Scientist: The target is a tautomerase cis-CaaD-like domain-containing protein from Gammaproteobacteria.

Target sequence: MPTYTVTVANLSLSPQQKSQIAEAITAAHNAQTGAPRFFAQVLFSAANQGDHFVGGRANTAPQVYVHGLVREGRSIEIKQGLMSQMLEEIAHIVEITAEDVWIYLQDIPATQMIEFGRFLPAPGEEAEWEKGISPEKRASLPK

Starting minibinder: DDRPLTDEERRELRGRAYVMSYRLSRGMDRAQRRRLRALKRRFFRIVRRNRVTLRDRDRLFRRLARRAARLAQ

Here is the predicted structure of the unmutated complex.
């Protein structure tokens, strides 16, 4: 149910690092919230050279920015655990200081989220909601 | 009454360990942070592989916190 966008500036991620970050984010979300792993989407993007500014000035230092859209209703303790776990894992994988990693979580009401063509369920209704995903679509997802 | 942790309580314990680690790591160098990560992984392994109860949880977390604080010195 979450979507995480990982944007980098002034560094390049290898395919292996992207795979490791996607796994680390997916594992952190599952570990902290209990949500099934296959719902976690991770997208990567990059700012072009010269397109990163901080304080109104061009920045040439490495930056990793994670924007997480998550279903509202999680406690602050769960969300801070999630951000802390992602911070640690991403800084390790990319081999940068934690100071160069920014992580913002944004709560979204389930009624404002559509996945697999369906509005998201109320908390606790996930297993029944999953049965509504077409067998064809479910079979097309990575294992 | 002492009882095994629920899955939700196990998740909350994991979150507490990461938040504690975040707070301590601000004053650590790279080698200290590496040791702290290893310490947390051992803690998570113990909690995962055992029927940890409420009393065990409190005892184990206090031990983790003490060991983590010593790493920060």
């Amino acid at each position: 149910m979450p979507t995480y966008t990982v944007t980098v500036a002034n560094l390049s991620l290898s395919p292996q690092q992207k795979s490791q970050i996607a796994e680390a984010i997916t594992a952190a979300h599952n570990a902290q919230t209990g949500a099934p792993r296959f719902f976690a989407q991770v997208l990567f993007s990059a700012a072009n050279q010269g397109d990163h500014f901080v304080g109104g000035r061009a920045n040439t230092a490495p930056q990793v920015y994670v924007h997480g859209l998550v279903r509202e209703g999680r406690s602050i303790e769960i969300k801070q655990g999630l951000m802390s776990q992602m911070l640690e894992e991403i800084a390790h994988i990319v081999e940068i200081t934690a100071e160069d990693v920014w992580i913002y979580l944004q709560d979204i009401p389930a009624t404002q989220m559509i996945e697999f063509g369906r509005f998201l369920p109320a908390p606790g209704e996930e297993a029944e909601w999953e049965k509504g995903i077409s067998p064809e679509k479910r079979a097309s997802l990575p294992k | 009454d002492d009882r095994p942790l629920t899955d939700e309580e196990r998740r909350e314990l994991r979150g507490r360990a990461y938040v504690m680690s975040y707070r301590l790591s601000r004053g650590m160098d790279r080698a200290q942070r590496r040791r702290l990560r290893a310490l947390k992984r051992r803690f998570f392994r113990i909690v995962r592989r055992n029927r940890v109860t409420l009393r065990d949880r409190d005892r184990l977390f206090r031990r983790l916190a003490r060991r983590a604080a010593r790493l920060a010195q």

Every structure here, and every gain, loss or lack of effect, is computed rather than measured.

What happens on changing the binder's arginine 11 to glutamate and arginine 14 to leucine?

Colleague: Predicted binding is greatly reduced. In the binder's first helix, Arg11 lies against the target's Gln32, Thr33 and Gly34, and Arg14 against its Ala31 and Gln32. The mutant cannot be placed reliably on the target, and neither change can be blamed alone. The starting design remains the parent sequence.

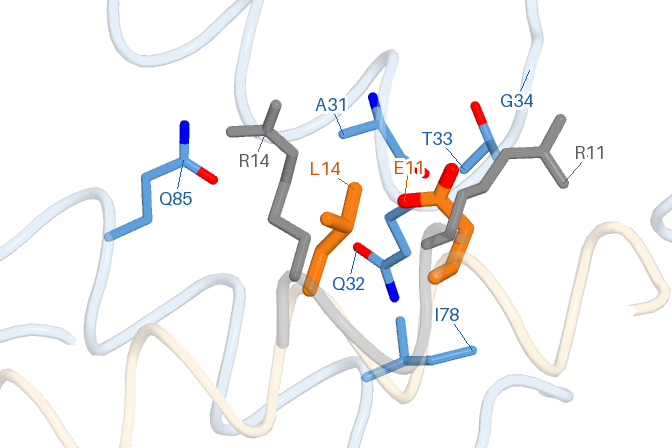
Arginine 11 to glutamate and arginine 14 to leucine, with old side chains gray, new ones orange and target residues, including Ala31 through Gly34, blue. In every panel, a dashed line is a polar contact in that particular model; the text goes by what most predictions agree on, which may be fewer bonds.

Scientist: What about tyrosine 18 to tryptophan with tyrosine 22 to phenylalanine?

Colleague: Predicted binding is greatly improved, and this mutant becomes the parent sequence. Both positions are in the first helix. Tyr18 touches the target's Ser84 and Gln85, whereas tryptophan also reaches Gly81 and Glu88 and hydrogen bonds to Gln85. Phe22 keeps tyrosine's contact with target Leu87, while binder Arg37 loses a salt bridge to target Glu89. The broader tryptophan ring plausibly drives the gain, though the changes come together.

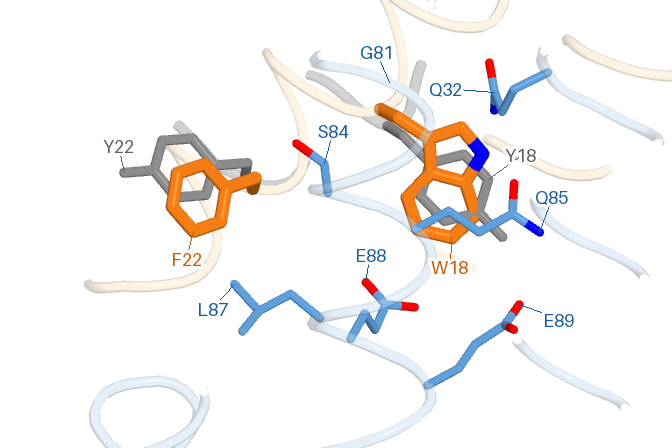
Tyrosine 18 to tryptophan and tyrosine 22 to phenylalanine, with target Gly81, Ser84, Gln85, Leu87 and Glu88.

Scientist: And lysine 40 to arginine, in the second helix?

Colleague: That improves predicted binding, so the change is carried forward. Both side chains form a salt bridge with target Glu88, and the contacts alone do not explain the gain. Arginine's flat, branched charged group may meet the carboxylate with better geometry.

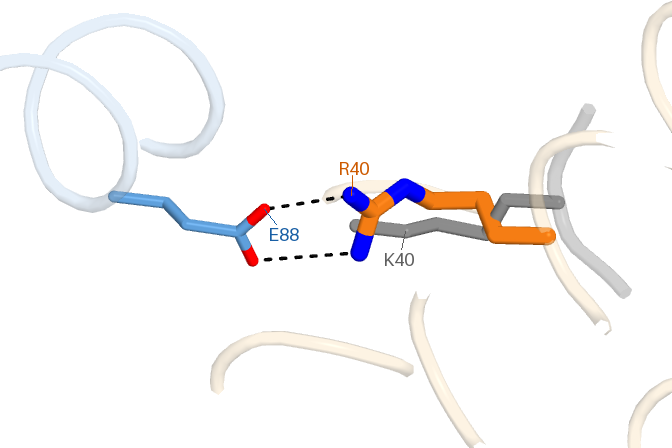
Lysine 40 to arginine, with target Glu88.

Scientist: How does arginine 11 to glutamate fare alongside glycine 15 to glutamate?

Colleague: Predicted binding is sharply reduced, and neither change is kept. In the parent sequence, Arg11 touches target Gln32, Thr33, Gly34 and Ile78 and hydrogen bonds to the Thr33 backbone. A helical turn away, Gly15 just grazes target Gln32, Glu77 and Gly81. The mutant has no dependable bound arrangement. Losing the arginine could hurt, as could crowding a negative charge near target Glu77.

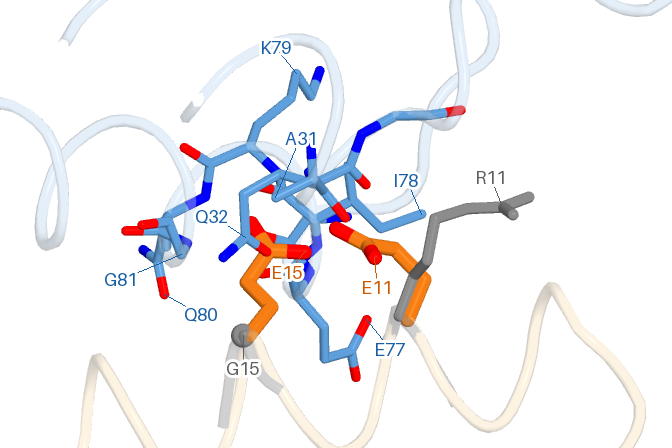
Arginine 11 to glutamate and glycine 15 to glutamate, laid onto the parent sequence's pose, with target Gln32, Thr33, Glu77, Ile78 and Gly81.

Scientist: What does tryptophan 18 to histidine do?

Colleague: It greatly reduces predicted binding, so tryptophan stays. Where Trp18 spans target Gly81, Ser84, Gln85 and Glu88, histidine touches only Gln85, without the hydrogen bond. Binder Arg11 also loses contact with target Ile78. The smaller ring seems unable to cover this stretch of target helix.

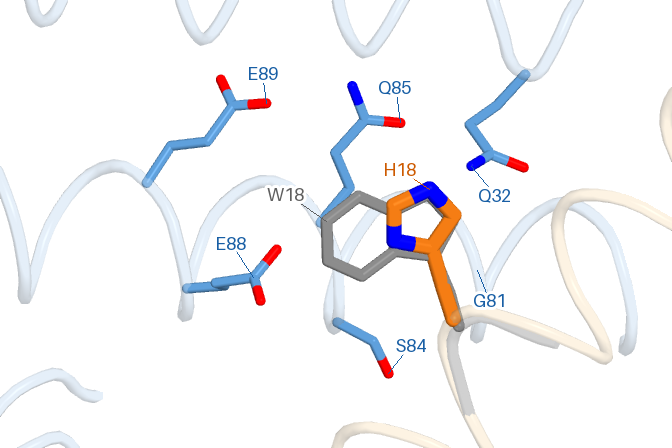
Tryptophan 18 to histidine, with target Gly81, Ser84, Gln85 and Glu88.

Scientist: Suppose the changes are phenylalanine 22 to valine and arginine 41 to alanine?

Colleague: Predicted binding is improved, and both enter the parent sequence. Phe22 rests against target Leu87, while the compact valine meets Ser84 instead. Position 41, in the binder's second helix, has no lasting target contact either way. Binder Arg14 also gains a hydrogen bond to target Gln32. An aromatic ring appears unnecessary at position 22, but the credit cannot be assigned to either change.

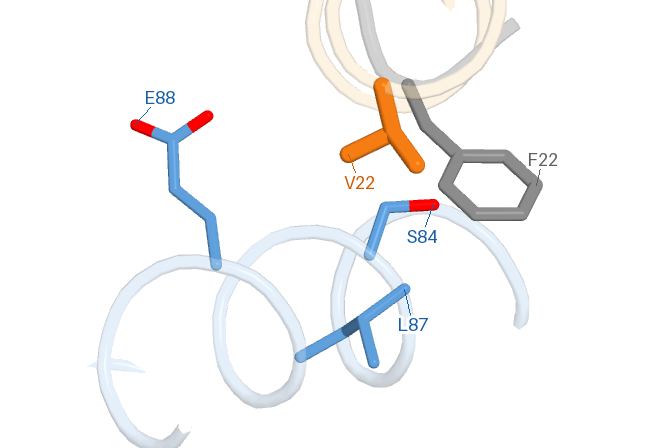
Phenylalanine 22 to valine, with target Ser84, Leu87 and Glu88.

Scientist: What follows from arginine 40 to alanine?

Colleague: A large reduction in predicted binding, so Arg40 is retained. Alanine is short and uncharged, and the salt bridge to target Glu88 disappears. Binder Arg14 also lets go of target Gln32. This suggests that the charge pair helps hold the whole binder in position.

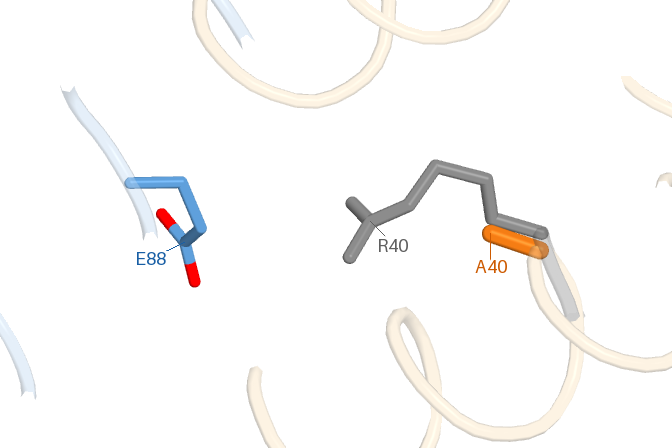
Arginine 40 to alanine, with target Glu88.

Scientist: And leucine 54 to valine?

Colleague: Predicted binding is essentially unchanged, and the parent sequence keeps leucine. This position is in the binder's third helix, where neither side chain consistently meets the target, so a similar hydrophobic residue probably makes little difference.

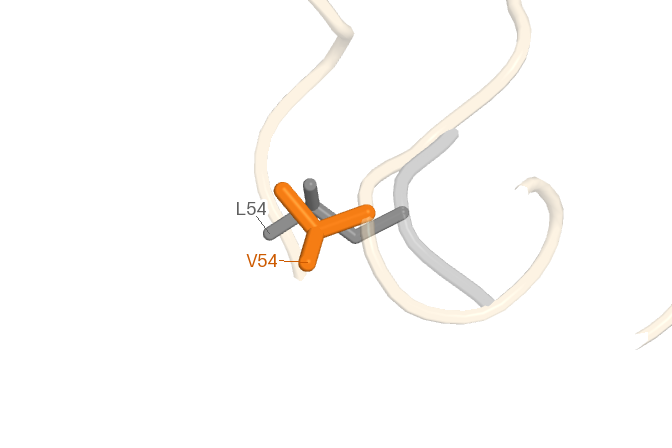
Leucine 54 to valine, with no target residue close enough to draw.

Scientist: How about tryptophan 18 to proline?

Colleague: Predicted binding is severely reduced, and the change is dropped. Trp18 lies across target Ser84, Gln85 and Glu88, but the mutant yields no trustworthy complex. Proline removes the large ring and its hydrogen bond to target Gln85. Lacking a backbone amide hydrogen, it may also distort the first helix.

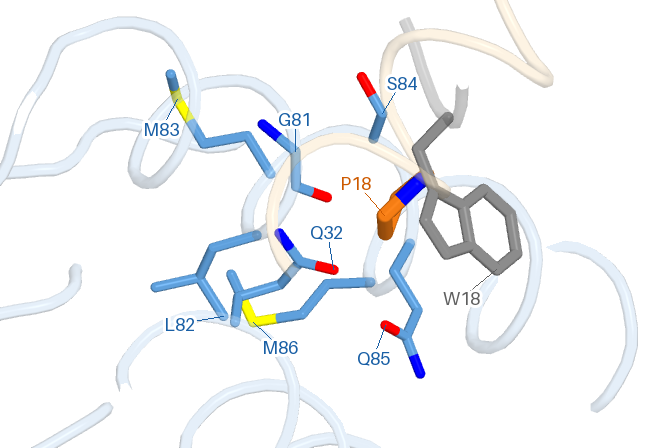
Tryptophan 18 to proline, laid onto the parent sequence's pose, with target Gly81 through Met86.

Scientist: What is the effect of glycine 15 to alanine?

Colleague: Predicted binding is greatly reduced, so glycine stays. Glycine only brushes the target, whereas alanine presses against its Ile78. Binder Arg11 loses target Gln32, Ile78 and the hydrogen bond to the Thr33 backbone. Binder Arg37 gains a salt bridge to target Glu88 and a contact with His92, which do not compensate. Even a methyl group may be enough to shift the helix out of its close fit.

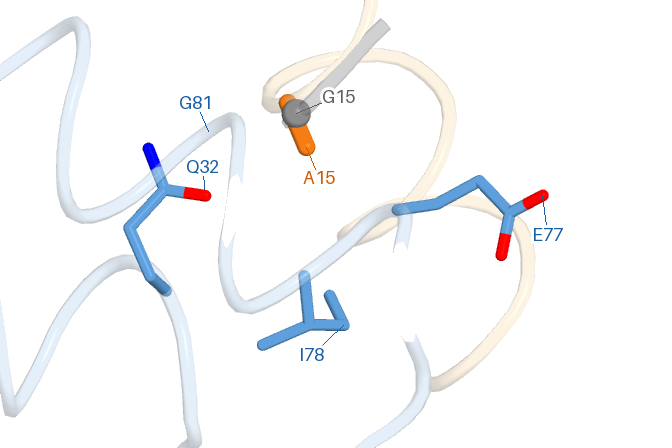
Glycine 15 to alanine, with target Gln32, Glu77, Ile78 and Gly81.

Scientist: What about aspartate 1 to histidine with phenylalanine 44 to isoleucine?

Colleague: This mutant has reduced predicted binding and is set aside. Position 1 is in a binder loop and position 44 in the second helix, and neither steadily touches the target before or after. Yet binder Arg11 and Arg14 both lose contact with target Gln32. An indirect effect on the binder's shape is possible, but the contacts do not reveal the cause.

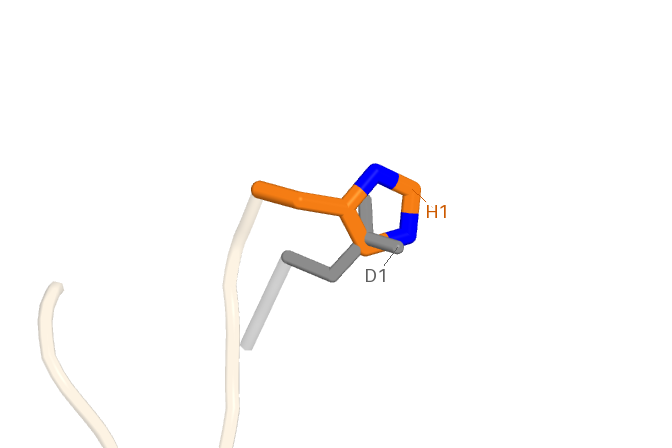
Aspartate 1 to histidine, with no target residue near enough to show.

Scientist: And arginine 11 to threonine?

Colleague: Predicted binding is strongly reduced, leaving the parent sequence as it is. Threonine keeps target Ile78 and hydrogen bonds to the target's Ala31 backbone, but gives up arginine's hold on Gln32, Thr33 and Gly34. Binder Glu12 and Arg14 lose contacts with target Ser75 and Gln32, respectively, although binder Arg37 gains a salt bridge to target Glu88. Threonine is probably too short to stand in for arginine.

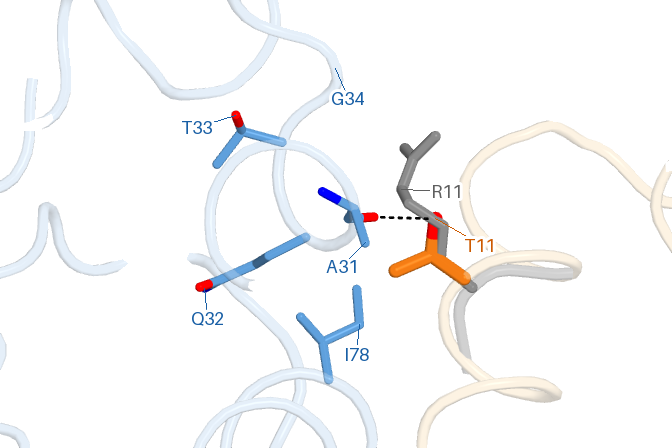
Arginine 11 to threonine, with target Ala31 through Gly34 and Ile78.

Scientist: How does tryptophan 18 to serine turn out?

Colleague: With greatly reduced predicted binding, so it is not kept. No convincing placement on the target emerges. Serine can form hydrogen bonds but cannot span target Ser84, Gln85 and Glu88 as tryptophan does. Taken with histidine and proline, this points to a need for a broad side chain.

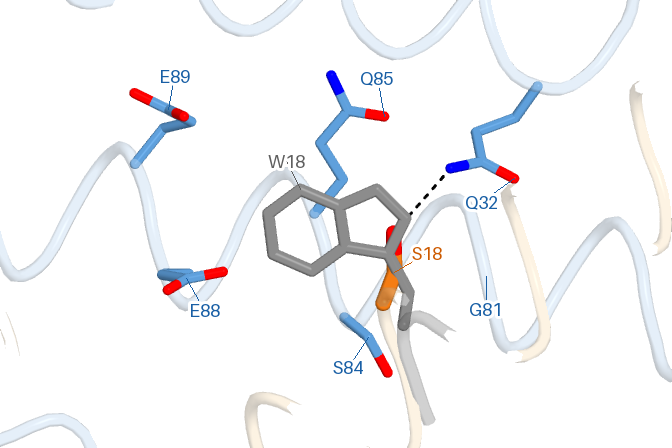
Tryptophan 18 to serine, with target Gly81, Ser84, Gln85 and Glu88.

Scientist: What if leucine 54 to valine comes with leucine 64 to phenylalanine?

Colleague: Then predicted binding is reduced, and both leucines stay. Neither third-helix position holds a steady target contact in either design. Binder Arg14 trades its hydrogen bonds to target Gln32 and Gln85 for one to the target's Ala31 backbone. Since the valine alone is neutral, the phenylalanine or the combination is implicated, perhaps because extra bulk alters how the binder's helices fit together.

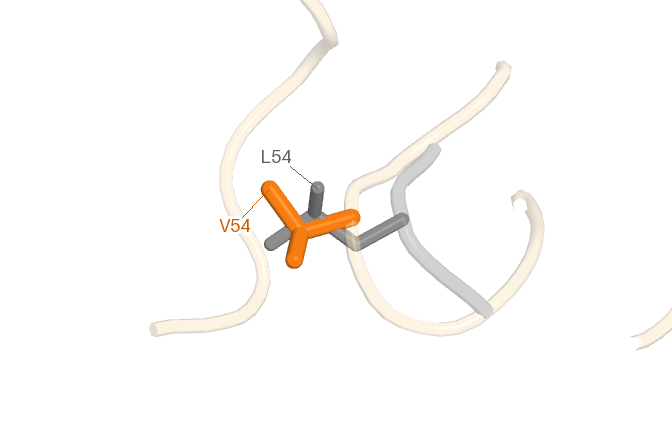
Leucine 54 to valine, with no target residue within drawing range.

Scientist: What does arginine 11 to asparagine give?

Colleague: Much reduced predicted binding, so arginine remains. Asparagine still meets target Gln32 and Ile78 but misses Thr33, Gly34 and the backbone hydrogen bond. Binder Arg14 also loses its hydrogen bonds to target Gln32 and Gln85. Polarity without arginine's length and charge seems insufficient.

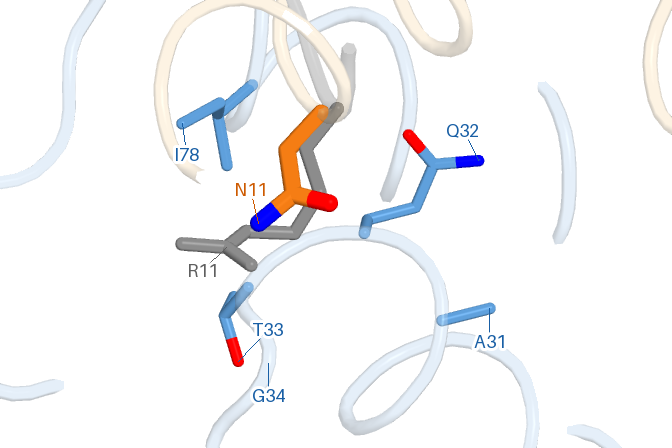
Arginine 11 to asparagine, with target Ala31 through Gly34 and Ile78.

Scientist: And arginine 11 to proline together with arginine 14 to leucine?

Colleague: The pair greatly reduces predicted binding and is discarded. Proline retains only target Gln32 and Ile78. Leucine's side chain cannot make Arg14's hydrogen bonds to target Gln32 and Gln85, and it merely skims Gln32. Replacing Arg11 alone is already costly in other mutants, so leucine's share is uncertain.

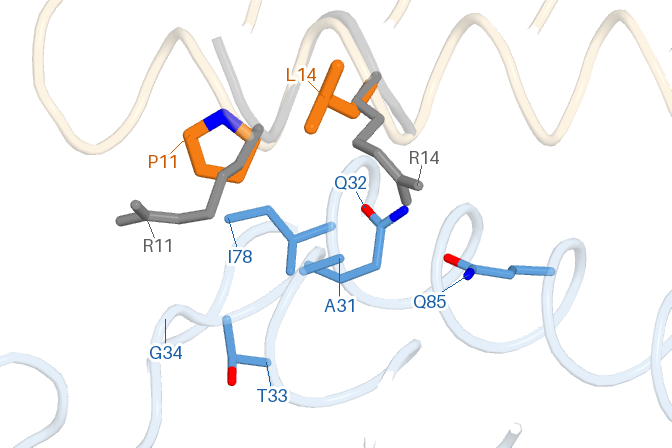
Arginine 11 to proline and arginine 14 to leucine, with target Ala31 through Gly34, Ile78 and Gln85.

Scientist: How about aspartate 56 to glutamate with alanine 69 to glutamate?

Colleague: Predicted binding is about the same, and the parent sequence stands. Both sit in the third helix, without persistent target contacts before or after, which may be why the added negative charge is tolerated.

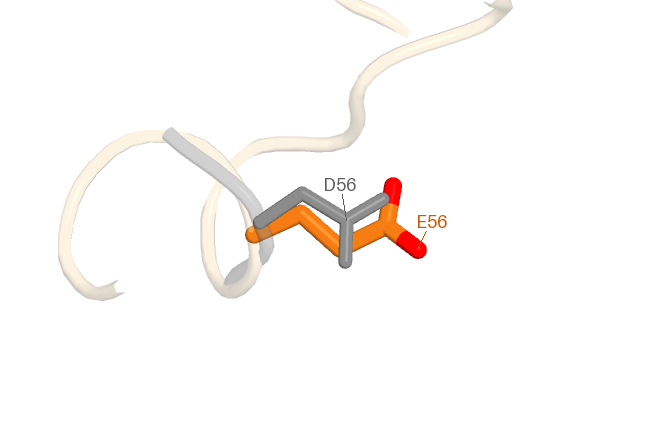
Aspartate 56 to glutamate, with no target residue close enough to appear.

Scientist: What happens with the binder's proline 4 to valine and alanine 31 to proline?

Colleague: They leave predicted binding effectively unchanged and are not carried forward. Position 4 is in a loop and position 31 in the second helix, and neither the old nor the new residues steadily engage the target. Proline often disrupts helices, and the contacts do not say why it is tolerated here.

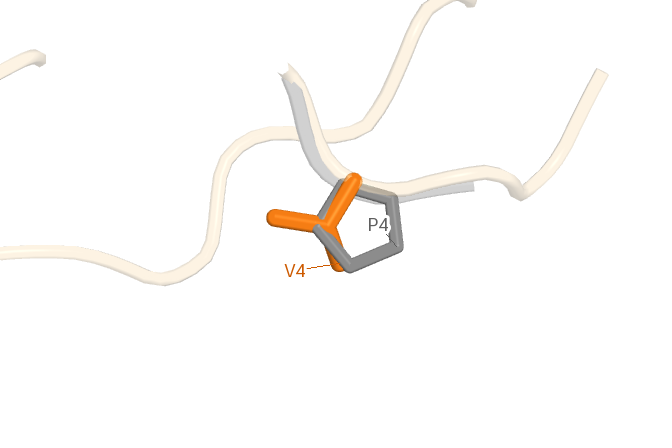
Proline 4 to valine, with no target residue near enough to draw.

Scientist: Which design comes out best overall?

Colleague: The one combining tyrosine 18 to tryptophan, tyrosine 22 to valine, lysine 40 to arginine and arginine 41 to alanine. Its predicted binding is greatly improved over the start, and its interface is modelled with confidence.

Its sequence is: DDRPLTDEERRELRGRAWVMSVRLSRGMDRAQRRRLRALRARFFRIVRRNRVTLRDRDRLFRRLARRAARLAQ

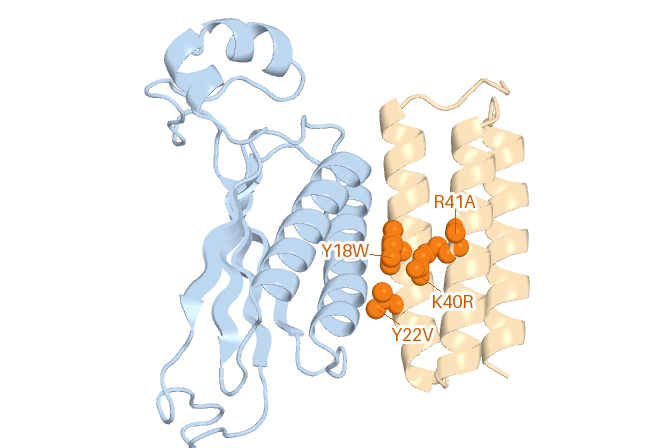
The whole final complex, with the target pale blue, the binder pale orange and side chains that differ from the start as orange spheres.

Scientist: So what does this target want from a binder?

Colleague: The predictions favor a close-fitting first helix supported by a charge pair from the second. They call for long, positive Arg11 reaching the target's Thr33 backbone, tiny Gly15 where the surfaces approach, broad Trp18 across target Ser84, Gln85 and Glu88, and Arg40 paired with that same glutamate.

Binder Arg14 hydrogen bonds to target Gln32 and Gln85, and compact Val22 meets target Ser84, though neither position is changed alone. Binder Glu12, Arg16, Val19 and Arg37 add contacts whose importance is untested.

The predictions disfavor shorter side chains at binder positions 11 and 18, added bulk at 15 and loss of the positive charge at 40. Away from the interface, several changes are neutral, but mutants that alter binder Phe44 or Leu64 have reduced predicted binding, so those hydrophobic residues are safer left in place.